Interviewer: The target is the DUF3297 domain-containing protein from Malikia, whose sequence may be one domain of the whole: MSDNRPALPDHLSIDPRSPHHVAAVFEHDIGILFNGKDRSDVCEYCISEGWVKVPAGKTVDRKGFPLLIKLKGQVEVFYR
The starting design is an antibody Fv, heavy chain H: and light chain L:, each numbered straight along its own sequence: VH: QVQLQQSGPELEKPGASVKISCKASGYNITHSIMNWVKQSHGKSLEWIGLIYPQNGRTSYNQKFRGKATLTVDKSSSTAYMDLLSLTSEDSAVYFCARRRTMSLMFSYWGSGTPVTVSS VL: DIELTQSPAIMSASPGEKVTMTCSASSSVGEVHWYQQKSGTSPKRWIYDTSQLASGVPGRFSGSGSGNSYSLTISSVEAEDDATYYCQQSFYYPFTFGSGTKVEIK

Predicted structure:
């Protein structure tokens, strides 16, 4: 099967104001494996540095979003 | 084909409770985020909150805390919303809406569940 | 909560006309998303991140804006564009939607 979807970047952020936000990939359904496990709560990842950011705890930032924590480990990304 | 099948119309009296279901098919419910949205007659859409089916974590619009409770049964691929202590202001169409991992846009919306609260 | 004010609330257009609607935010929101809802149906994803057309959306649609001022334009309306269009911000919780612009095609 020919896959014409843009290559998933090394570093991707959900935040549209981040320099790591790549709007074209969000047209597609992205999967992220962290240490071999699929995680649907990833808000930012970096493959080469080996981390993801996910919501944690009950504390929120000034935008009302849950604070994110960085988890270090092996990151694999793919289109579903 | 992604589908979000919602339970049918509800007619309730003030003070009652209702549980709305949203059954996901065509994708794995744990690979995305389920949101709920209220559409009042002749009014804008209101975000109620979301749930991560994978781990049960929720975030609510403060306006709906104490009014709405979001849950998921992963084995049946079904998300639920409980609405408590119904009043006429709760009369609306309620949608479940899928959000993809890392996306902020609702990619697919359920068929909607009308709720009517009468005397 | 961020208030999104859409204008106009209702508009009429003939096929081939250019239509522009606006979405004003009470504070800067970075990006907005747009949904199309036809009468009796569920909303559909239309434009995301201000200017990105969702798959299957006709090229006559475009979105623009920044900060607290955004717009959706249909360069040459067609009968199938008869719908209500809602903007949404996702920069703050709670997510909020505009009140909608109903486009009636004559």
């Amino acid at each position: 099967m020919s896959d014409n979807r843009p290559a998933l970047p090394d570093h991707l952020s959900i935040d549209p104001r981040s320099p790591h936000h790549v709007a074209a990939v969000f047209e597609h359904d992205i999967g992220i494996l962290f240490n071999g496990k699929d995680r649907s709560d990833v808000c930012e990842y970096c493959i080469s540095e080996g981390w993801v950011k996910v919501p944690a705890g009950k504390t929120v930032d000034r935008k009302g979003f849950p604070l994110l924590i960085k988890l270090k480990g092996q990151v694999e990304v793919f289109y579903r | 084909q992604v589908q979000l099948q919602q339970s049918g119309p509800e007619l309730e009296k003030p003070g009652a409770s209702v549980k709305i279901s949203c059954k996901a098919s065509g994708y794995n419910i744990t690979h995305s985020i389920m949101n709920w949205v209220k559409q009042s007659h002749g009014k804008s859409l209101e975000w109620i909150g979301l749930i991560y089916p994978q781990n049960g974590r929720t975030s609510y619009n403060q306006k709906f805390r104490g009014k709405a409770t979001l849950t998921v049964d992963k084995s049946s691929s079904t998300a639920y919303m409980d609405l408590l202590s119904l009043t006429s202001e709760d009369s609306a169409v309620y949608f479940c809406a899928r959000r993809r991992t890392m996306s902020l846009m609702f990619s697919y919306w359920g068929s909607g569940t009308p709720v009517t609260v009468s005397s | 909560d961020i208030e999104l004010t859409q204008s106009p609330a209702i508009m009429s257009a003939s096929p081939g006309e250019k239509v522009t609607m606006t979405c004003s935010a009470s504070s800067s929101v970075g990006e907005v998303h747009w949904y199309q809802q036809k009468s009796g149906t569920s909303p559909k994803r239309w434009i995301y991140d201000t200017s990105q057309l969702a798959s299957g959306v006709p090229g006559r649609f475009s979105g623009s804006g920044s900060g607290n001022s955004y717009s959706l334009t249909i360069s040459s309306v067609e009968a199938e564009d008869d719908a209500t269009y809602y903007c949404q911000q996702s920069f703050y919780y709670p997510f909020t939607f505009g009140s909608g612009t109903k486009v009636e095609i004559k």

Designer: All structures and effects here are computed, not measured: each effect rests on how a structure prediction model rates the interface.

Interviewer: The first candidate is H:M102V + L:V29W, in CDR-H3 and CDR-L1. How does it fare against the starting design?

Designer: It is a far poorer predicted binder, so the starting design stays the running best. H:Met102 begins packed among target Leu12, Ser13, Phe26, Ile32, Val42 and Tyr45, while L:Val29 only grazes target Arg17. With both edits in place, neither new residue has a dependable modelled position. Valine is smaller than methionine and may fill that largely greasy patch less well, but the tryptophan arrives alongside it, so the blame can't be assigned.

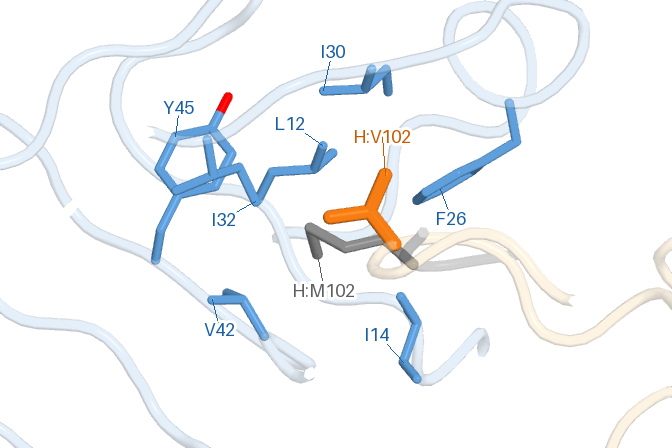
H:M102V in close-up, old side chain gray, new one orange and target residues blue, including Leu12, Phe26, Ile32, Val42 and Tyr45. These views use one predicted model apiece and draw its polar contacts as dashes; the text follows the consensus of the predictions, so the two can differ.

Interviewer: Next, on the same starting design, H:Q54T + L:S28W, in CDR-H2 and CDR-L1. What happens?

Designer: There is no real change: it is about as good a predicted binder, and the edits are not carried forward. H:Gln54 hydrogen-bonds through its side chain to the backbone of target Asp38 and Ser40; the shorter H:Thr54 merely grazes Ser40. On the light chain, L:Ser28 gives up a hydrogen bond to target Arg17, and L:Trp28 packs against that same arginine instead. Perhaps the tryptophan's larger surface offsets the lost polar contacts.

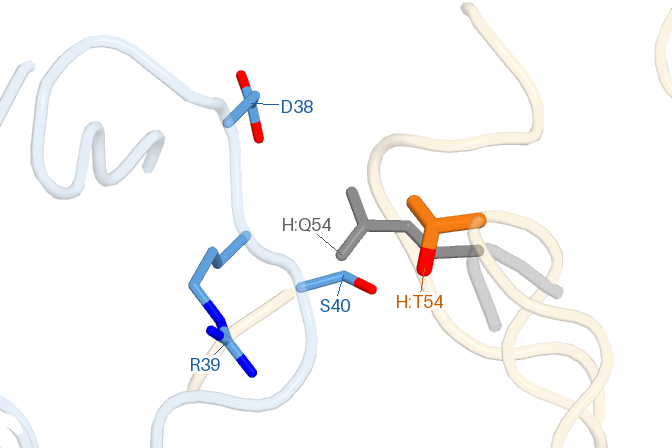
H:Q54T in close-up, beside target Asp38, Arg39 and Ser40.

Interviewer: Still on the starting design, consider H:S32G + L:G30Y, in CDR-H1 and CDR-L1. Better or poorer?

Designer: This candidate is a better predicted binder, and both edits join the running best. Position H:32 hardly changes, since serine and glycine alike just brush target Ser40. At L:30, glycine has only a marginal contact with target Arg17, whereas L:Tyr30 packs on both Pro16 and Arg17. A broad aromatic side chain plausibly suits that proline and arginine surface, though the two edits were never separated.

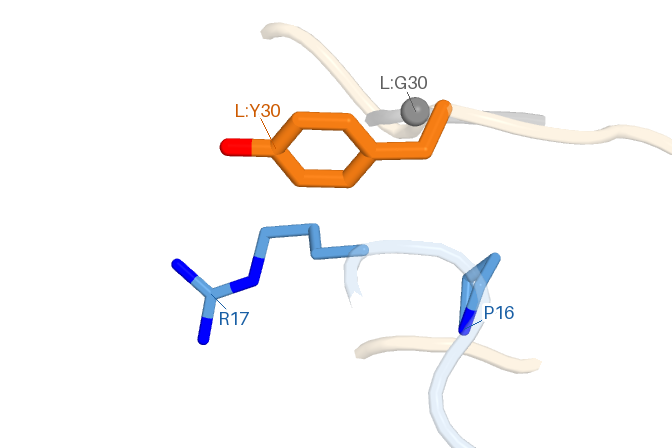
L:G30Y in close-up, with target Pro16 and Arg17.

Interviewer: On that new running best, the edit pair is H:R100L + L:E31S, in CDR-H3 and CDR-L1. Where does it land?

Designer: Again a better predicted binder, and it becomes the running best. H:Arg100 hydrogen-bonds to the backbone of target Glu27 and packs on His28 and Asp29; H:Leu100 loses the bond but keeps the packing. L:Ser31 still packs on target Pro16, as L:Glu31 did. Elsewhere, H:Ser103 gains a hydrogen bond to the backbone of target Phe26, and L:Ser28 gains one from its own backbone to Lys63. Those gains may outweigh the losses, which include a salt bridge between L:Arg45 and target Glu27. Neither edit can claim the credit alone.

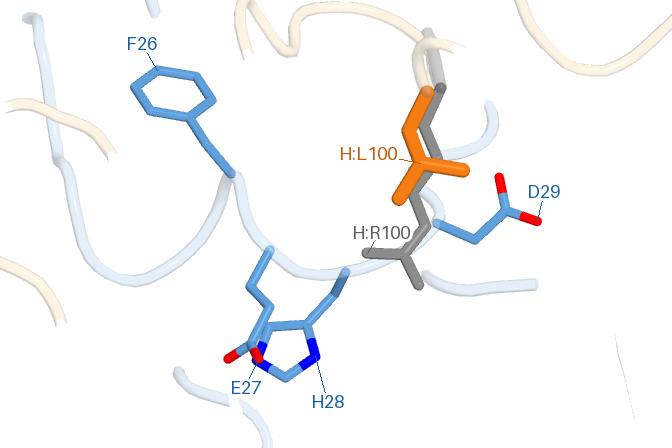
H:R100L in close-up, with target Phe26, Glu27, His28 and Asp29.

Interviewer: Now H:R57K + H:L104Y, in CDR-H2 and CDR-H3. Does the running best change?

Designer: It doesn't, because this is a poorer predicted binder. H:Arg57 has only slight contact with target Gly57 and Lys58, and H:Lys57 has no lasting contact at all. H:Tyr104 does pack on target Ile14, which H:Leu104 scarcely reached. Against that, the hydrogen bonds from H:Ser103 to Phe26 and from L:Ser28 to Lys63 disappear, a loss that may outweigh one new aromatic contact.

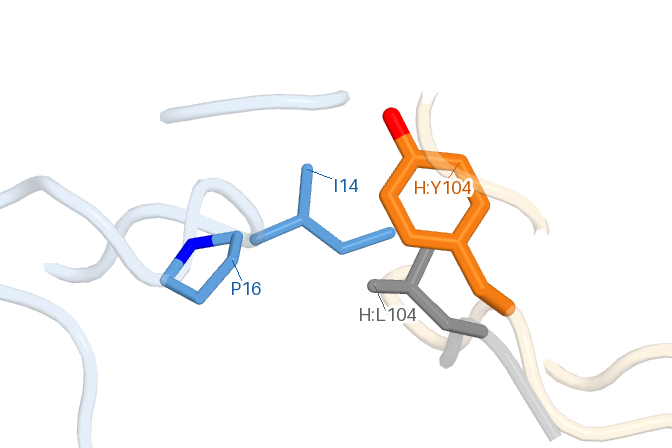
H:L104Y in close-up, with target Ile14 and Pro16.

Interviewer: What about H:S103R + L:Y30F, in CDR-H3 and CDR-L1?

Designer: It is a poorer predicted binder, so the running best stands. That is surprising at first sight: H:Arg103 keeps the hydrogen bond to the backbone of target Phe26, adds one to Glu27, packs on both and forms a salt bridge with Glu27. L:Phe30 packs on Pro16 and Arg17 just as tyrosine did. But H:Leu100 loses its packing on target His28, and L:Asp49 its packing on His21 and Ala23. The bulk of arginine may disturb its neighbors, though the contacts don't settle it.

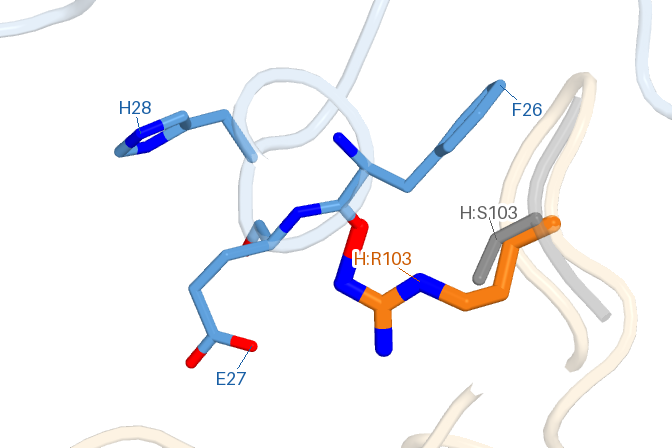
H:S103R in close-up, with target Phe26, Glu27 and His28.

Interviewer: The next candidate is H:G32E + L:S28M, in CDR-H1 and CDR-L1. Your reading?

Designer: A far poorer predicted binder, and the running best is unchanged. H:Gly32 just brushes target Ser40, while H:Glu32 brings a negative charge close to target Asp29, also negative. Repulsion between them is a likely contributor. H:Gln54 also loses its hydrogen bond to the backbone of Ser40. L:Met28 keeps the backbone hydrogen bond to Lys63 that L:Ser28 made, so nothing at that position accounts for the drop.

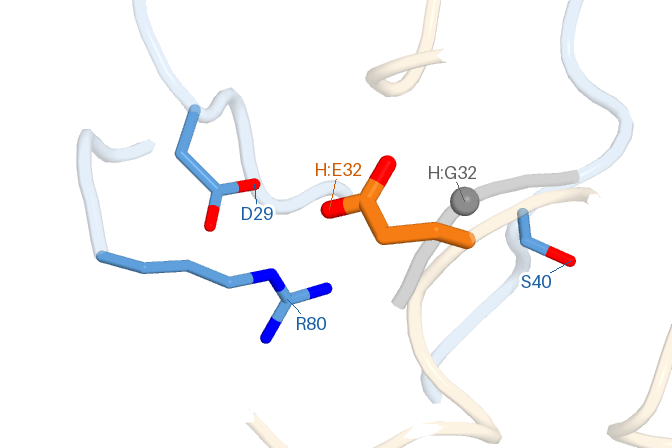
H:G32E in close-up, with target Asp29, Ser40 and Arg80.

Interviewer: Then L:Y48L + L:F91L, one in the light-chain framework and one in CDR-L3?

Designer: The two designs are about level as predicted binders, and the running best is kept. L:Leu48 packs on target Glu27 as L:Tyr48 did. L:Phe91 packs on Ile14, Asp15, Pro16 and Phe65, and L:Leu91 holds on to only the last two. In partial exchange, L:Tyr92 gains a hydrogen bond to target Arg17. Leucine is smaller than phenylalanine but still greasy, which may be enough here.

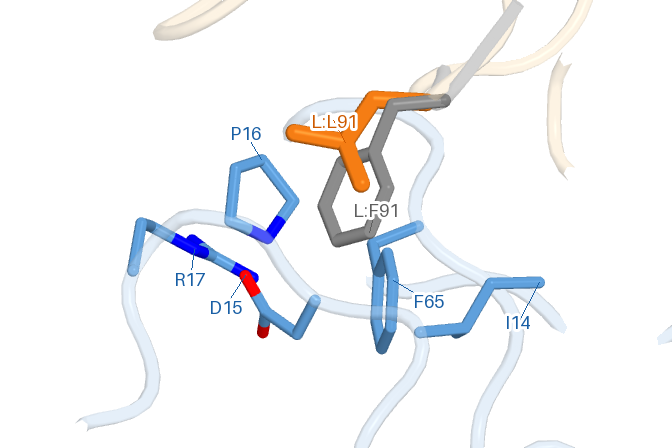
L:F91L in close-up, in the candidate that also carries L:Y48L, with target Ile14, Asp15, Pro16, Arg17 and Phe65.

Interviewer: H:M102W + L:Y48E returns to two positions already edited. How does it compare with the running best?

Designer: It is a far poorer predicted binder and is dropped. H:Met102 now packs on target Leu12, Ser13, Ile32, Val42, Cys43 and Tyr45, and L:Tyr48 on Glu27. Neither H:Trp102 nor L:Glu48 is placed with any confidence. Tryptophan may be too bulky for the space methionine occupies, but a glutamate facing target Glu27 is also suspect, and the pair can't be untangled.

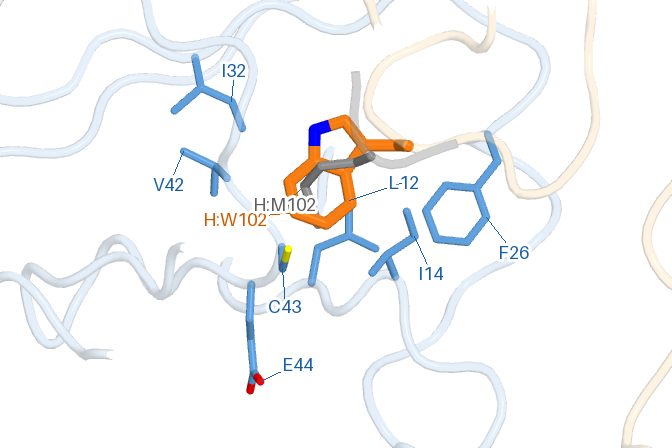
H:M102W in close-up, with target residues including Leu12, Phe26, Ile32, Val42 and Cys43.

Interviewer: And H:S107A + L:F91L, both in the third CDR loops?

Designer: About equal to the running best as a predicted binder, so nothing is carried forward. Position H:107 has no lasting target contact with either residue, so little was at stake there. L:Leu91 again keeps Pro16 and Phe65 while giving up Ile14 and Asp15. L:Tyr92 again bonds to Arg17, although the L:Ser28 bond to Lys63 is lost. Leucine's greasy character once more seems an adequate stand-in.

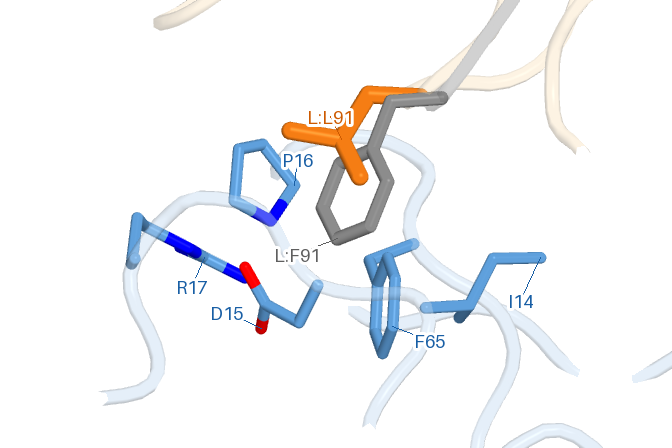
L:F91L in close-up, in the candidate that also carries H:S107A, with target Ile14, Asp15, Pro16, Arg17 and Phe65.

Interviewer: What if L:91 becomes tyrosine instead, as H:G32T + L:F91Y?

Designer: That makes a poorer predicted binder, and the running best remains. L:Tyr91 looks good locally: it hydrogen-bonds to target Asp15 and Arg17 and packs on both, along with Pro16 and Phe65. H:Thr32 adds only slight contact with Asp29 to the existing brush with Ser40. The bonds from H:Ser103 to Phe26 and L:Ser28 to Lys63 both vanish, which may matter more, but the contacts don't say which edit is responsible.

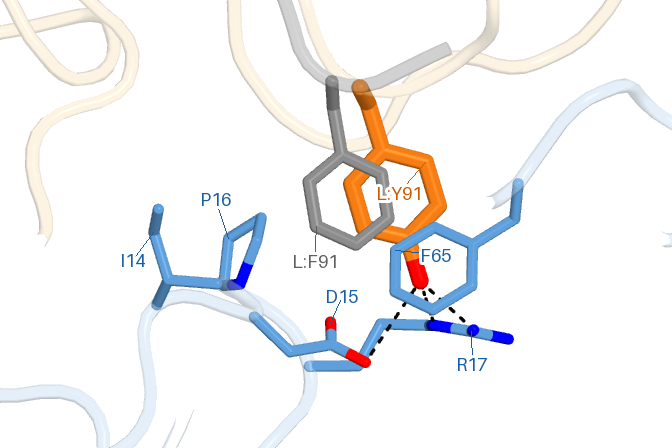
L:F91Y in close-up, with target Ile14, Asp15, Pro16, Arg17 and Phe65.

Interviewer: Now L:Y30H + L:F91L, in CDR-L1 and CDR-L3?

Designer: No meaningful difference: it is a predicted binder on a par with the running best, which stays. L:His30 packs on target Pro16 and Arg17 as tyrosine does, perhaps because it too is aromatic. L:Leu91 shows its usual reduced packing, and L:Tyr92 its bond to Arg17, while H:Ser103 loses its bond to the backbone of Phe26.

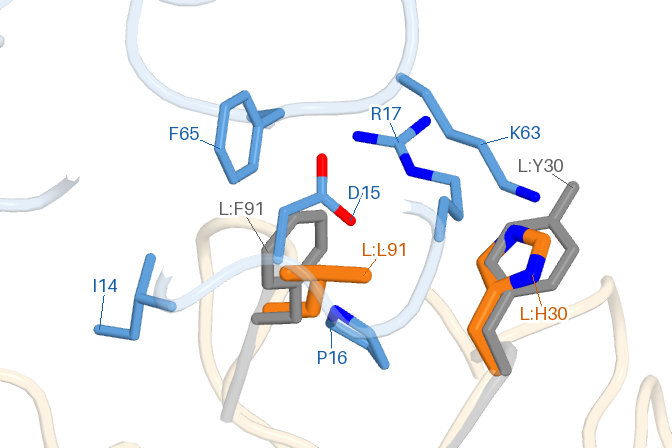
L:Y30H and L:F91L in close-up, with target residues including Pro16, Arg17, Lys63 and Phe65.

Interviewer: L:Y48K + L:D49N changes two neighbors, in the framework and CDR-L2. What does that do?

Designer: It gives a far poorer predicted binder, so neither edit is kept. L:Lys48 swaps packing on target Glu27 for a hydrogen bond to the backbone of Phe26. L:Asp49 hydrogen-bonds to target His21 and packs on His21 and Ala23, but L:Asn49 scarcely touches His21. Losing aspartate's negative charge beside a histidine may hurt, though the lysine could share the blame.

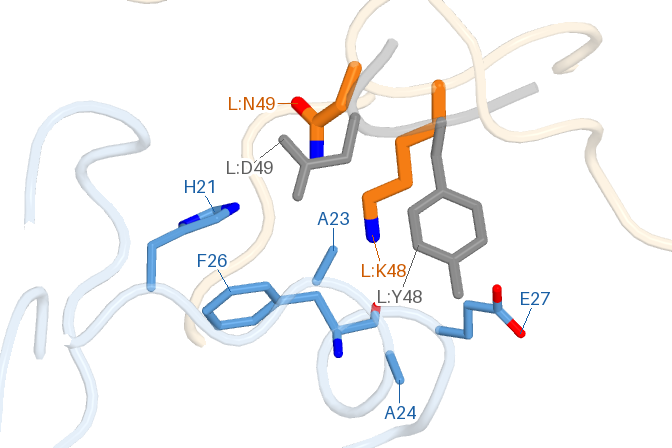
L:Y48K and L:D49N in close-up, with target His21, Ala23, Ala24, Phe26 and Glu27.

Interviewer: Then H:S103T + L:Y93P, both in third CDR loops?

Designer: A poorer predicted binder, leaving the running best in place. H:Thr103 packs on target Phe26 but loses the hydrogen bond to its backbone. L:Tyr93 packs on Val60 and Pro66 and pairs backbone to backbone with Gly64; L:Pro93 has only faint contact with Lys63, Gly64 and Phe65. Losing the large aromatic side chain probably costs something, alongside whatever the threonine does.

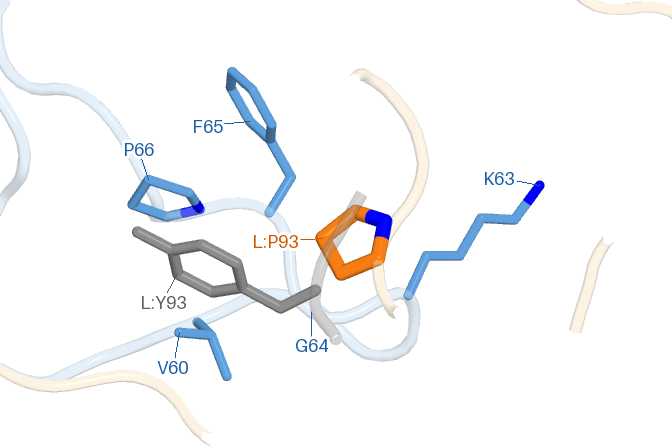
L:Y93P in close-up, with target Val60, Lys63, Gly64, Phe65 and Pro66.

Interviewer: And L:Y48T + L:Y93V?

Designer: Also a poorer predicted binder, and not carried forward. L:Val93 keeps the backbone pairing with target Gly64 but not the packing on Val60 and Pro66. L:Thr48 has no lasting contact where L:Tyr48 packed on Glu27. Both replacements are much smaller than tyrosine, so lost surface is a reasonable suspect.

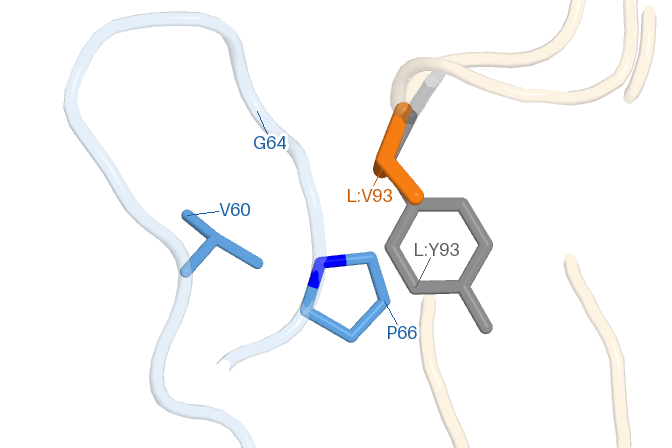
L:Y93V in close-up, with target Val60, Gly64 and Pro66.

Interviewer: Which design is best overall, then?

Designer: The one carrying H:S32G, H:R100L, L:G30Y and L:E31S, a far better predicted binder than the starting design: VH: QVQLQQSGPELEKPGASVKISCKASGYNITHGIMNWVKQSHGKSLEWIGLIYPQNGRTSYNQKFRGKATLTVDKSSSTAYMDLLSLTSEDSAVYFCARRLTMSLMFSYWGSGTPVTVSS VL: DIELTQSPAIMSASPGEKVTMTCSASSSVYSVHWYQQKSGTSPKRWIYDTSQLASGVPGRFSGSGSGNSYSLTISSVEAEDDATYYCQQSFYYPFTFGSGTKVEIK

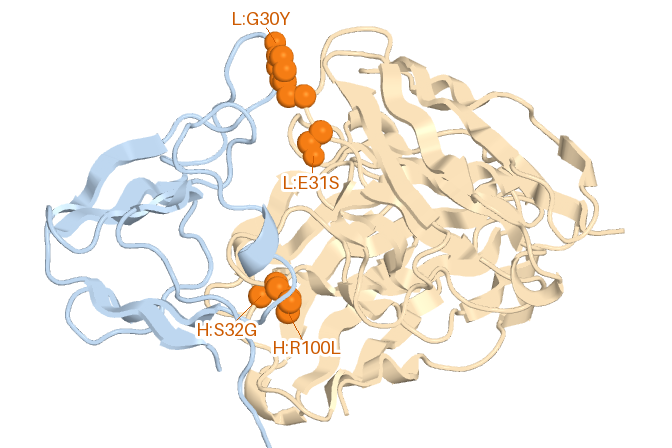
The whole final complex, target pale blue and binder pale orange, with the side chains that differ from the start shown as orange spheres.

Interviewer: What does this target want from a binder?

Designer: The predictions favor a greasy, mid-sized side chain at H:102, set among target Leu12, Ile32, Val42 and Tyr45. Methionine serves there; valine and tryptophan both appear in far poorer candidates, each with a partner edit. At L:30 they favor an aromatic ring against Pro16 and Arg17, with histidine about as good as tyrosine. L:91 needs greasy surface near Pro16 and Phe65, and leucine does nearly as well as phenylalanine. L:93 is best left as tyrosine, since keeping the backbone pairing without the ring was not enough in the valine candidate.

Interviewer: And what should be avoided?

Designer: Negative charge near target Asp29 or Glu27 is a risk, as H:G32E and, less clearly, L:Y48E suggest. Keep H:32 small. At L:48, tyrosine or leucine is the safer choice; threonine, lysine and glutamate all sit in poorer candidates. Keep L:Asp49 by His21 and the small H:Ser103 by Phe26, though partner edits cloud both lessons. H:Arg98, in a salt bridge with Asp29, looks worth keeping too, but it was never varied. Finally, a new contact is no guarantee: H:S103R and L:F91Y both add bonds, yet their candidates are poorer predicted binders.